User: The target is a sensory transduction regulator from Actinomycetota, possibly just one domain of it.

Target sequence: MTREVELREQAVEAIEKWIAEQDELEVERLDDHSWVVALAGEKKRTIGLFLSVGDRTLVAQAHFMRAPDENVAALYELLLKRHQRSYTLRFSVEESGDILLVGVVPLRAITIEEVDTLAGAVLTVADETFNAALRLGFEGYIEREQRWRERTGQGRNPIS

Starting minibinder: MTYFDRVIAAYEAFVRAYRRAVEAGDEEAIEELERLGDENDDAFSMAGRVLRHRRRERGEDDQ

Advisor: All structures and binding outcomes here are computed predictions, with nothing measured in an assay.

User: In the binder's second helix, D41 grazes target H63, M65 and R66, while D42 rests against target K44 and T46, forming a salt bridge with K44. Should D41E with D42S be considered a gain-of-binding variant?

Advisor: No, it is predicted to lose binding heavily, and no reliable pose emerges. The missing salt bridge or the longer glutamate could be responsible, but the changes are not separated.

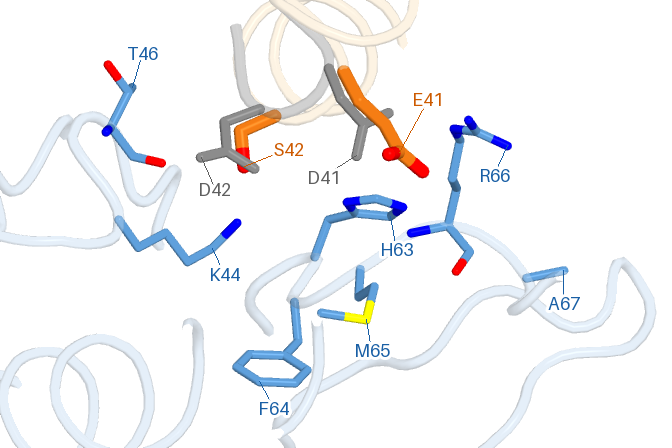
D41E and D42S overlaid on the parent's pose near target K44, T46, H63 and R66, with old side chains gray, new ones orange and target residues blue. Only one of the repeated predictions is pictured each time, with dashes for its possible hydrogen bonds; the text goes by what most predictions agree on, which may be fewer bonds.

User: Earlier in that helix, R35 pairs with target E145, and D38 pairs with target R66 and hydrogen-bonds to Y141. How would you characterise the impact of R35S and D38P on the bound state?

Advisor: The modelled bound state is greatly destabilised, leaving the binder's placement uncertain. Both charges are removed, and proline probably disrupts the helix as well.

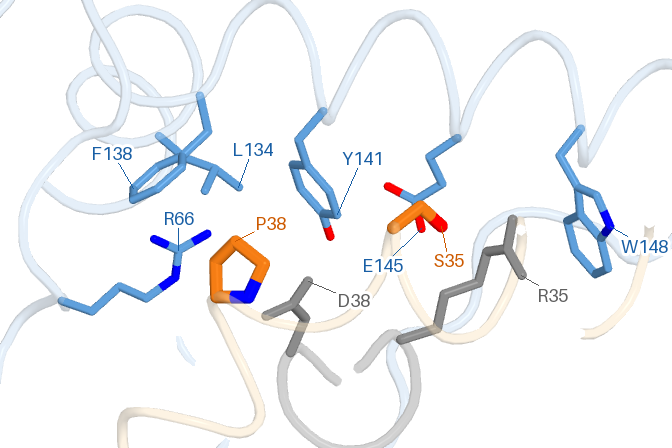
R35S and D38P, with target R66, Y141 and E145.

User: Binder S45, midway along the second helix, lies against target H63. Is S45A an upgrade or a downgrade for binding?

Advisor: A predicted upgrade, so this candidate becomes the parent for further changes. A45 still meets H63, though binder F4 loses its contact with target V37. Alanine probably helps by favouring the helix and sparing the cost of burying a hydroxyl.

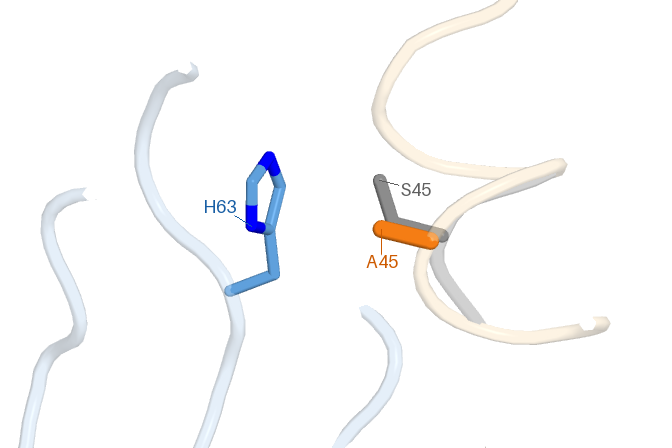
S45A beside target H63.

User: Binder D38 now leans on target R66 and Y141, keeping its salt bridge, while E57 sits near the like-charged target D31. Does D38E with E57D gain binding?

Advisor: No, it is expected to lose binding. E38 keeps the R66 bridge but leaves Y141, D57 only brushes target L30, and binder E39 loses a salt bridge to target R149. The longer acid at 38 may fit less well, though either change could contribute.

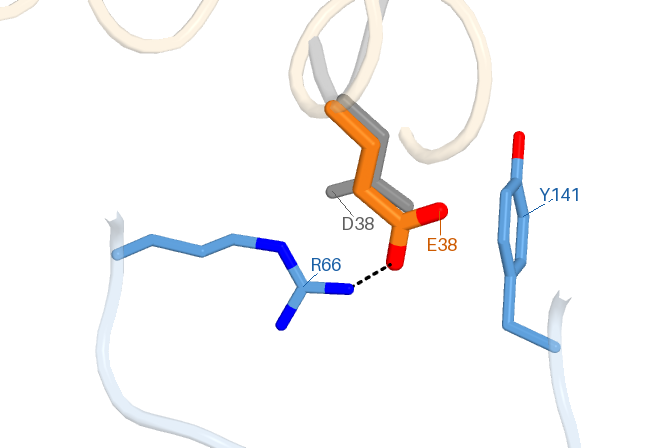
D38E, with target R66 and Y141.

User: Binder R35 pairs with target E145, D41 hydrogen-bonds to target H63 and the R66 backbone, and R49 lies on target F50 and hydrogen-bonds to Q61. What do R35H, D41S and R49L do to the bound state?

Advisor: It is strongly destabilised in the prediction. H35 hydrogen-bonds to E145 and touches target W148, but S41 merely touches R66 and L49 keeps only F50. Binder Y3 and F4 gain contacts, while M46 leaves target G48 and F50, and D42 leaves target T46. The combined loss of polar bonds and packing probably outweighs the gains.

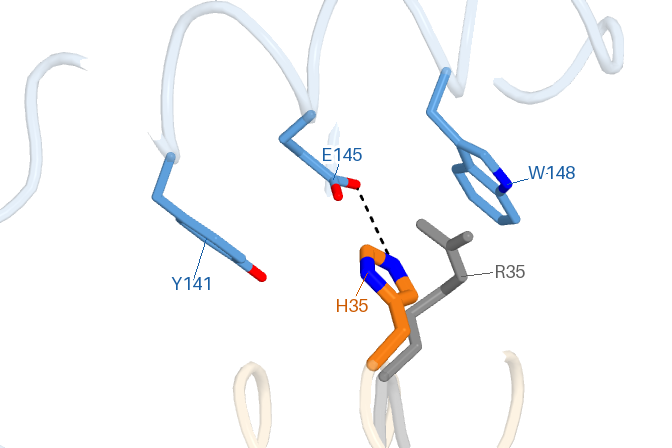
R35H among target Y141, E145 and W148.

User: In the binder's first helix, Y3 rests on target E26 and A38. Is Y3V an upgrade or a downgrade?

Advisor: A large predicted downgrade, with no dependable binding arrangement. Valine is probably too short to cover the target surface that the aromatic ring reaches.

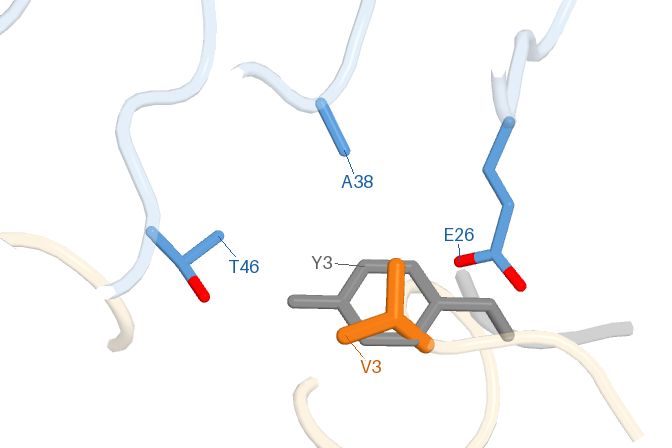
Y3V, with target E26, A38 and T46.

User: Binder R35 bridges to target E145, and A45 touches target H63. Would R35E with A45S count as a gain of binding?

Advisor: No, computed binding falls sharply and the pose is unresolved. R35E puts an acid where it would likely repel E145, and A45S undoes an earlier improvement.

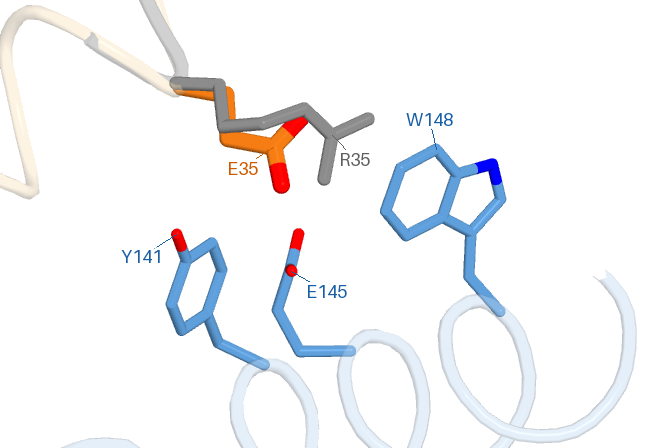
R35E overlaid on the parent's pose near target Y141, E145 and W148.

User: A43, in the binder's second helix, only just reaches target T46. How does A43L affect the bound state?

Advisor: The predicted bound state is stabilised, making this the new parent. L43 now sits against T46. The larger nonpolar side chain probably fills space beside the threonine that alanine leaves empty.

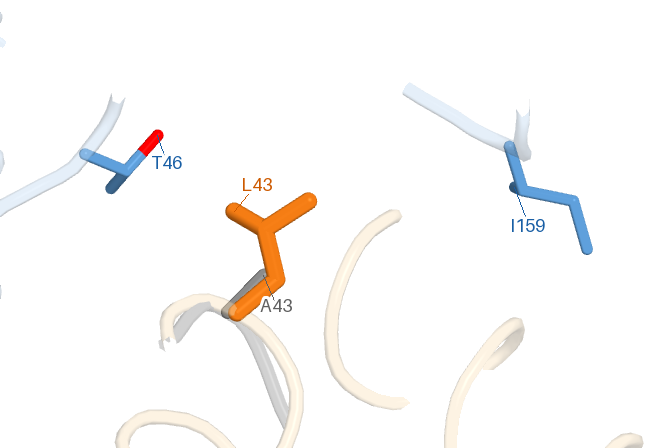
A43L, with target T46 and I159.

User: Binder E34 has no lasting target contact, while D42 touches target T46 and pairs with K44. Is E34R with D42S a step up or down?

Advisor: A step down in predicted binding. The binder shifts, with S42 touching target I47 and hydrogen-bonding to the backbone of target G48 and H63. Binder D41 trades its hydrogen bonds to target H63 and R66 for a bridge to K44, H53 bonds to the backbone of target L30, and M46 leaves target F50. The shifted pose may fit less well, but neither change can be singled out.

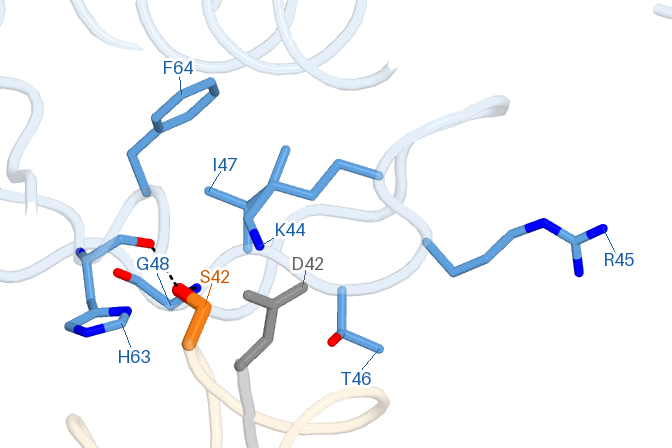
D42S among target K44, I47, G48 and H63.

User: N40, also in the binder's second helix, makes no consistent contact with the target. Is N40L a gain-of-binding variant?

Advisor: No, a large loss is predicted, and the binder cannot be placed with confidence. The contacts do not explain this.

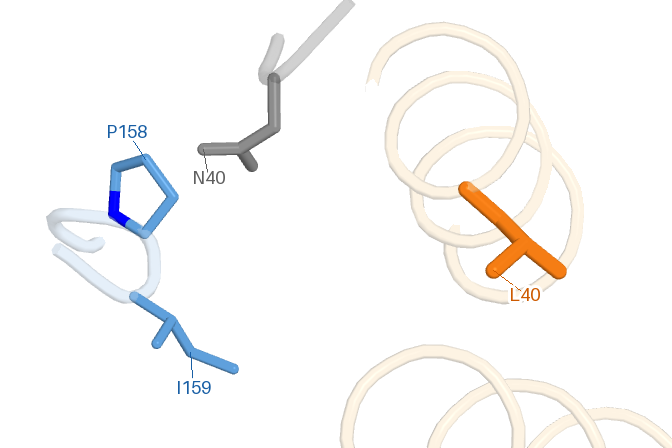
N40L overlaid on the parent's pose near target P158 and I159.

User: Binder D42 still meets target K44 and T46, and A47 has no regular partner on the target. What is the impact of D42S with A47G on the bound state?

Advisor: The modelled bound state is stabilised, and both changes pass into the parent. S42 hydrogen-bonds to K44 and to both the side chain and backbone of target H63, while G47 makes no lasting contact. Binder V50 gains target V36, and D5 is no longer near the like-charged target E28, though D41 loses its H63 hydrogen bond and R49 its packing against target Q61. The serine's bonds plausibly replace the salt bridge. Since D42S also appears in two poorer candidates, its value seems to depend on the accompanying change.

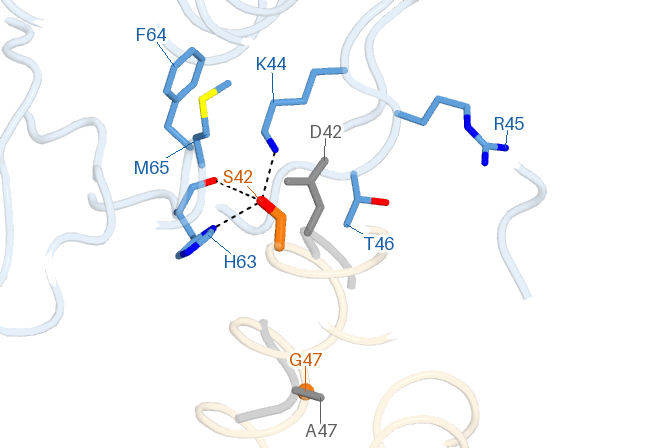
D42S and A47G, with target K44, T46 and H63.

User: Binder E39 hydrogen-bonds to target Y141 near the like-charged E145, and D41 touches target H63 and bonds to the R66 backbone. Is E39P with D41M an upgrade or a downgrade?

Advisor: A steep downgrade in the prediction, without a trustworthy pose. Any relief of repulsion is probably outweighed by a proline within the helix and the removal of hydrogen-bonding side chains.

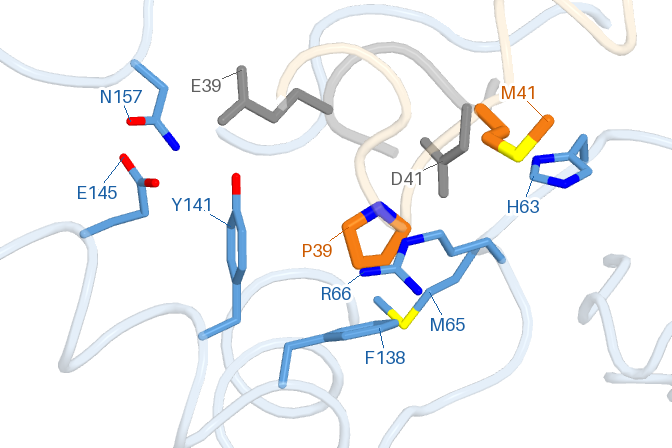
E39P and D41M overlaid on the parent's pose near target H63, R66, Y141 and E145.

User: Binder R35 pairs with target E145, and L43 lies against target T46. Should R35M with L43H be considered a gain of binding?

Advisor: No, it is expected to bind far more weakly, and no clear pose is found. Methionine cannot form the salt bridge, and the more polar histidine may suit T46 less well than leucine does.

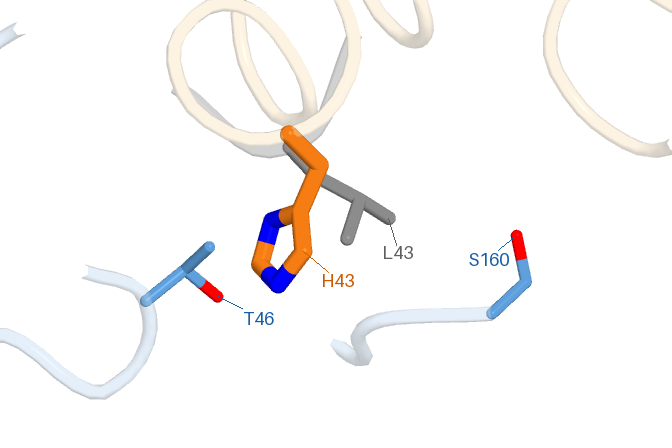
L43H overlaid on the parent's pose near target T46 and S160.

User: Binder I8 in the first helix, E31 in the second and D61 in the tail all lack persistent target contacts. How would you characterise the bound state with I8V, E31A and D61S?

Advisor: It is predicted to be stabilised, and all three are carried forward. The new residues make no persistent contacts either, so the interface offers no direct explanation. Reducing negative charge against an acidic target might help, as might an effect on the binder's fold.

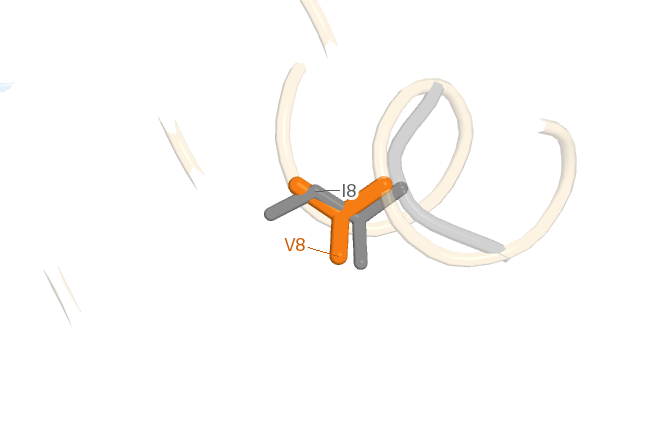
I8V, with no target residue near enough to draw.

User: Binder M46 nestles against V36, G48 and F50 on the target's strands. Is M46N an upgrade or a downgrade?

Advisor: A major downgrade in computed binding, with no convincing pose. A short polar amide is probably a poor substitute for flexible, nonpolar methionine on this hydrophobic patch.

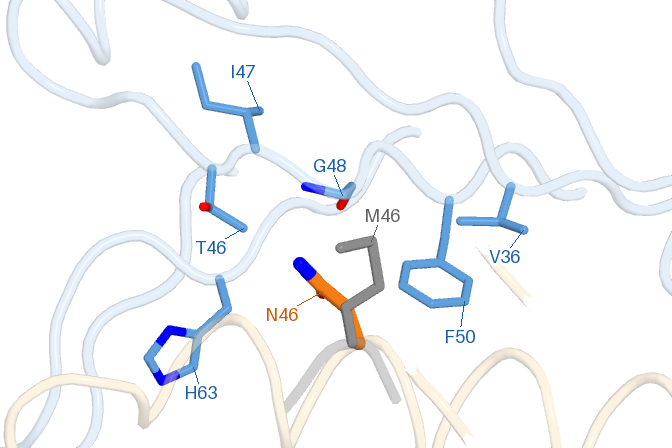
M46N overlaid on the parent's pose near target V36, G48 and F50.

User: Binder V50 shares target V36 and F50 with M46, while L43 touches target T46. Does combining L43H, M46W and V50Y gain binding?

Advisor: No, predicted binding drops greatly and the placement is unreliable. Two bulky aromatics may crowd the patch, although L43H, present in another much poorer candidate, could also be responsible.

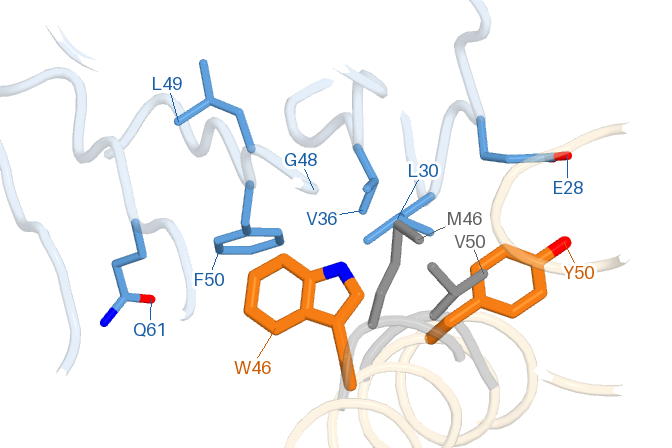
M46W and V50Y, with target L30, V36, G48 and F50.

User: Binder Y3 still lies on target E26 and A38. What does Y3A do to the bound state?

Advisor: The modelled bound state is severely destabilised, with no well-defined pose. As with valine, a small side chain seems unable to replace the tyrosine's broad contact.

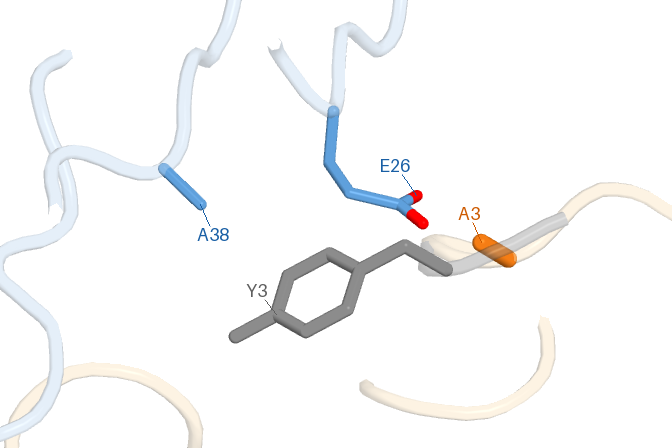
Y3A beside target E26 and A38.

User: Binder A45 rests against target H63. Is A45H an upgrade or a downgrade?

Advisor: Neither; it is a sideways move in predicted binding, and the parent keeps alanine. H45 still touches H63 and adds a hydrogen bond to target E94. That bond may only offset the cost of a more polar, less helix-favouring residue.

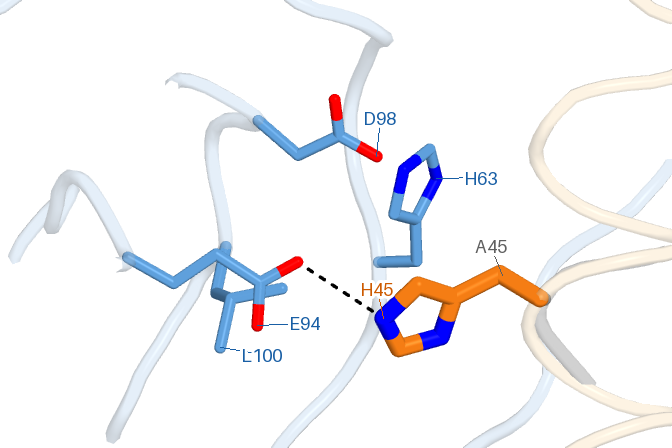
A45H, with target H63 and E94.

User: Which design comes out best overall?

Advisor: The candidate carrying I8V, E31A, D42S, A43L, S45A, A47G and D61S. It is predicted to bind far better than the starting design, with a confidently modelled interface.

Final sequence: MTYFDRVVAAYEAFVRAYRRAVEAGDEEAIAELERLGDENDSLFAMGGRVLRHRRRERGESDQ

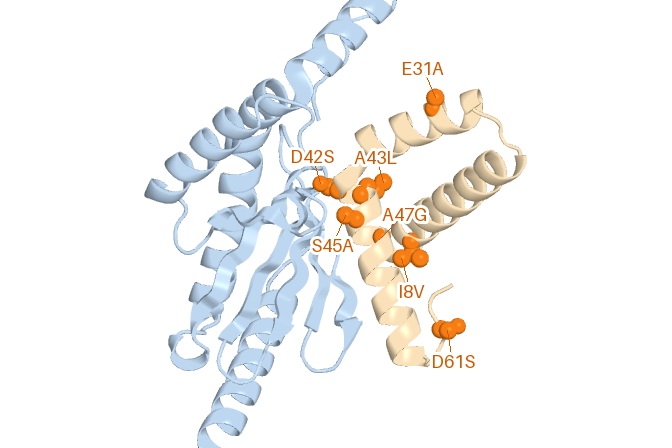
The whole final complex, with the target pale blue, the binder pale orange and side chains that differ from the start as orange spheres.

User: What does this target want from a binder?

Advisor: The predictions favour nonpolar cover over the target's strands. Binder Y3 and F4 supply aromatic rings over target E26 to E28 and V36 to A38, while M46 and V50 cover target V36 and F50. Single changes support a large ring at 3, methionine over a short polar residue at 46, leucine at 43 against target T46, and alanine over serine at 45, where histidine is also tolerated.

Polar contacts surround that patch. Binder D38 pairs with target R66 and R54 with target E28, while E39, D41, R49 and H53 add hydrogen bonds. S42 bonds to target K44 and H63, but is favoured only alongside G47 among these candidates. Keeping R35 looks prudent because every candidate replacing it fares much worse, although it is never changed alone and its bridge to target E145 is not among the final contacts.

The predictions disfavour shrinking Y3, putting asparagine at 46 and putting leucine at 40, even though N40 has no consistent target contact. Combined changes also argue, less directly, against prolines in the second helix, histidine at 43 and bulky aromatics at both 46 and 50.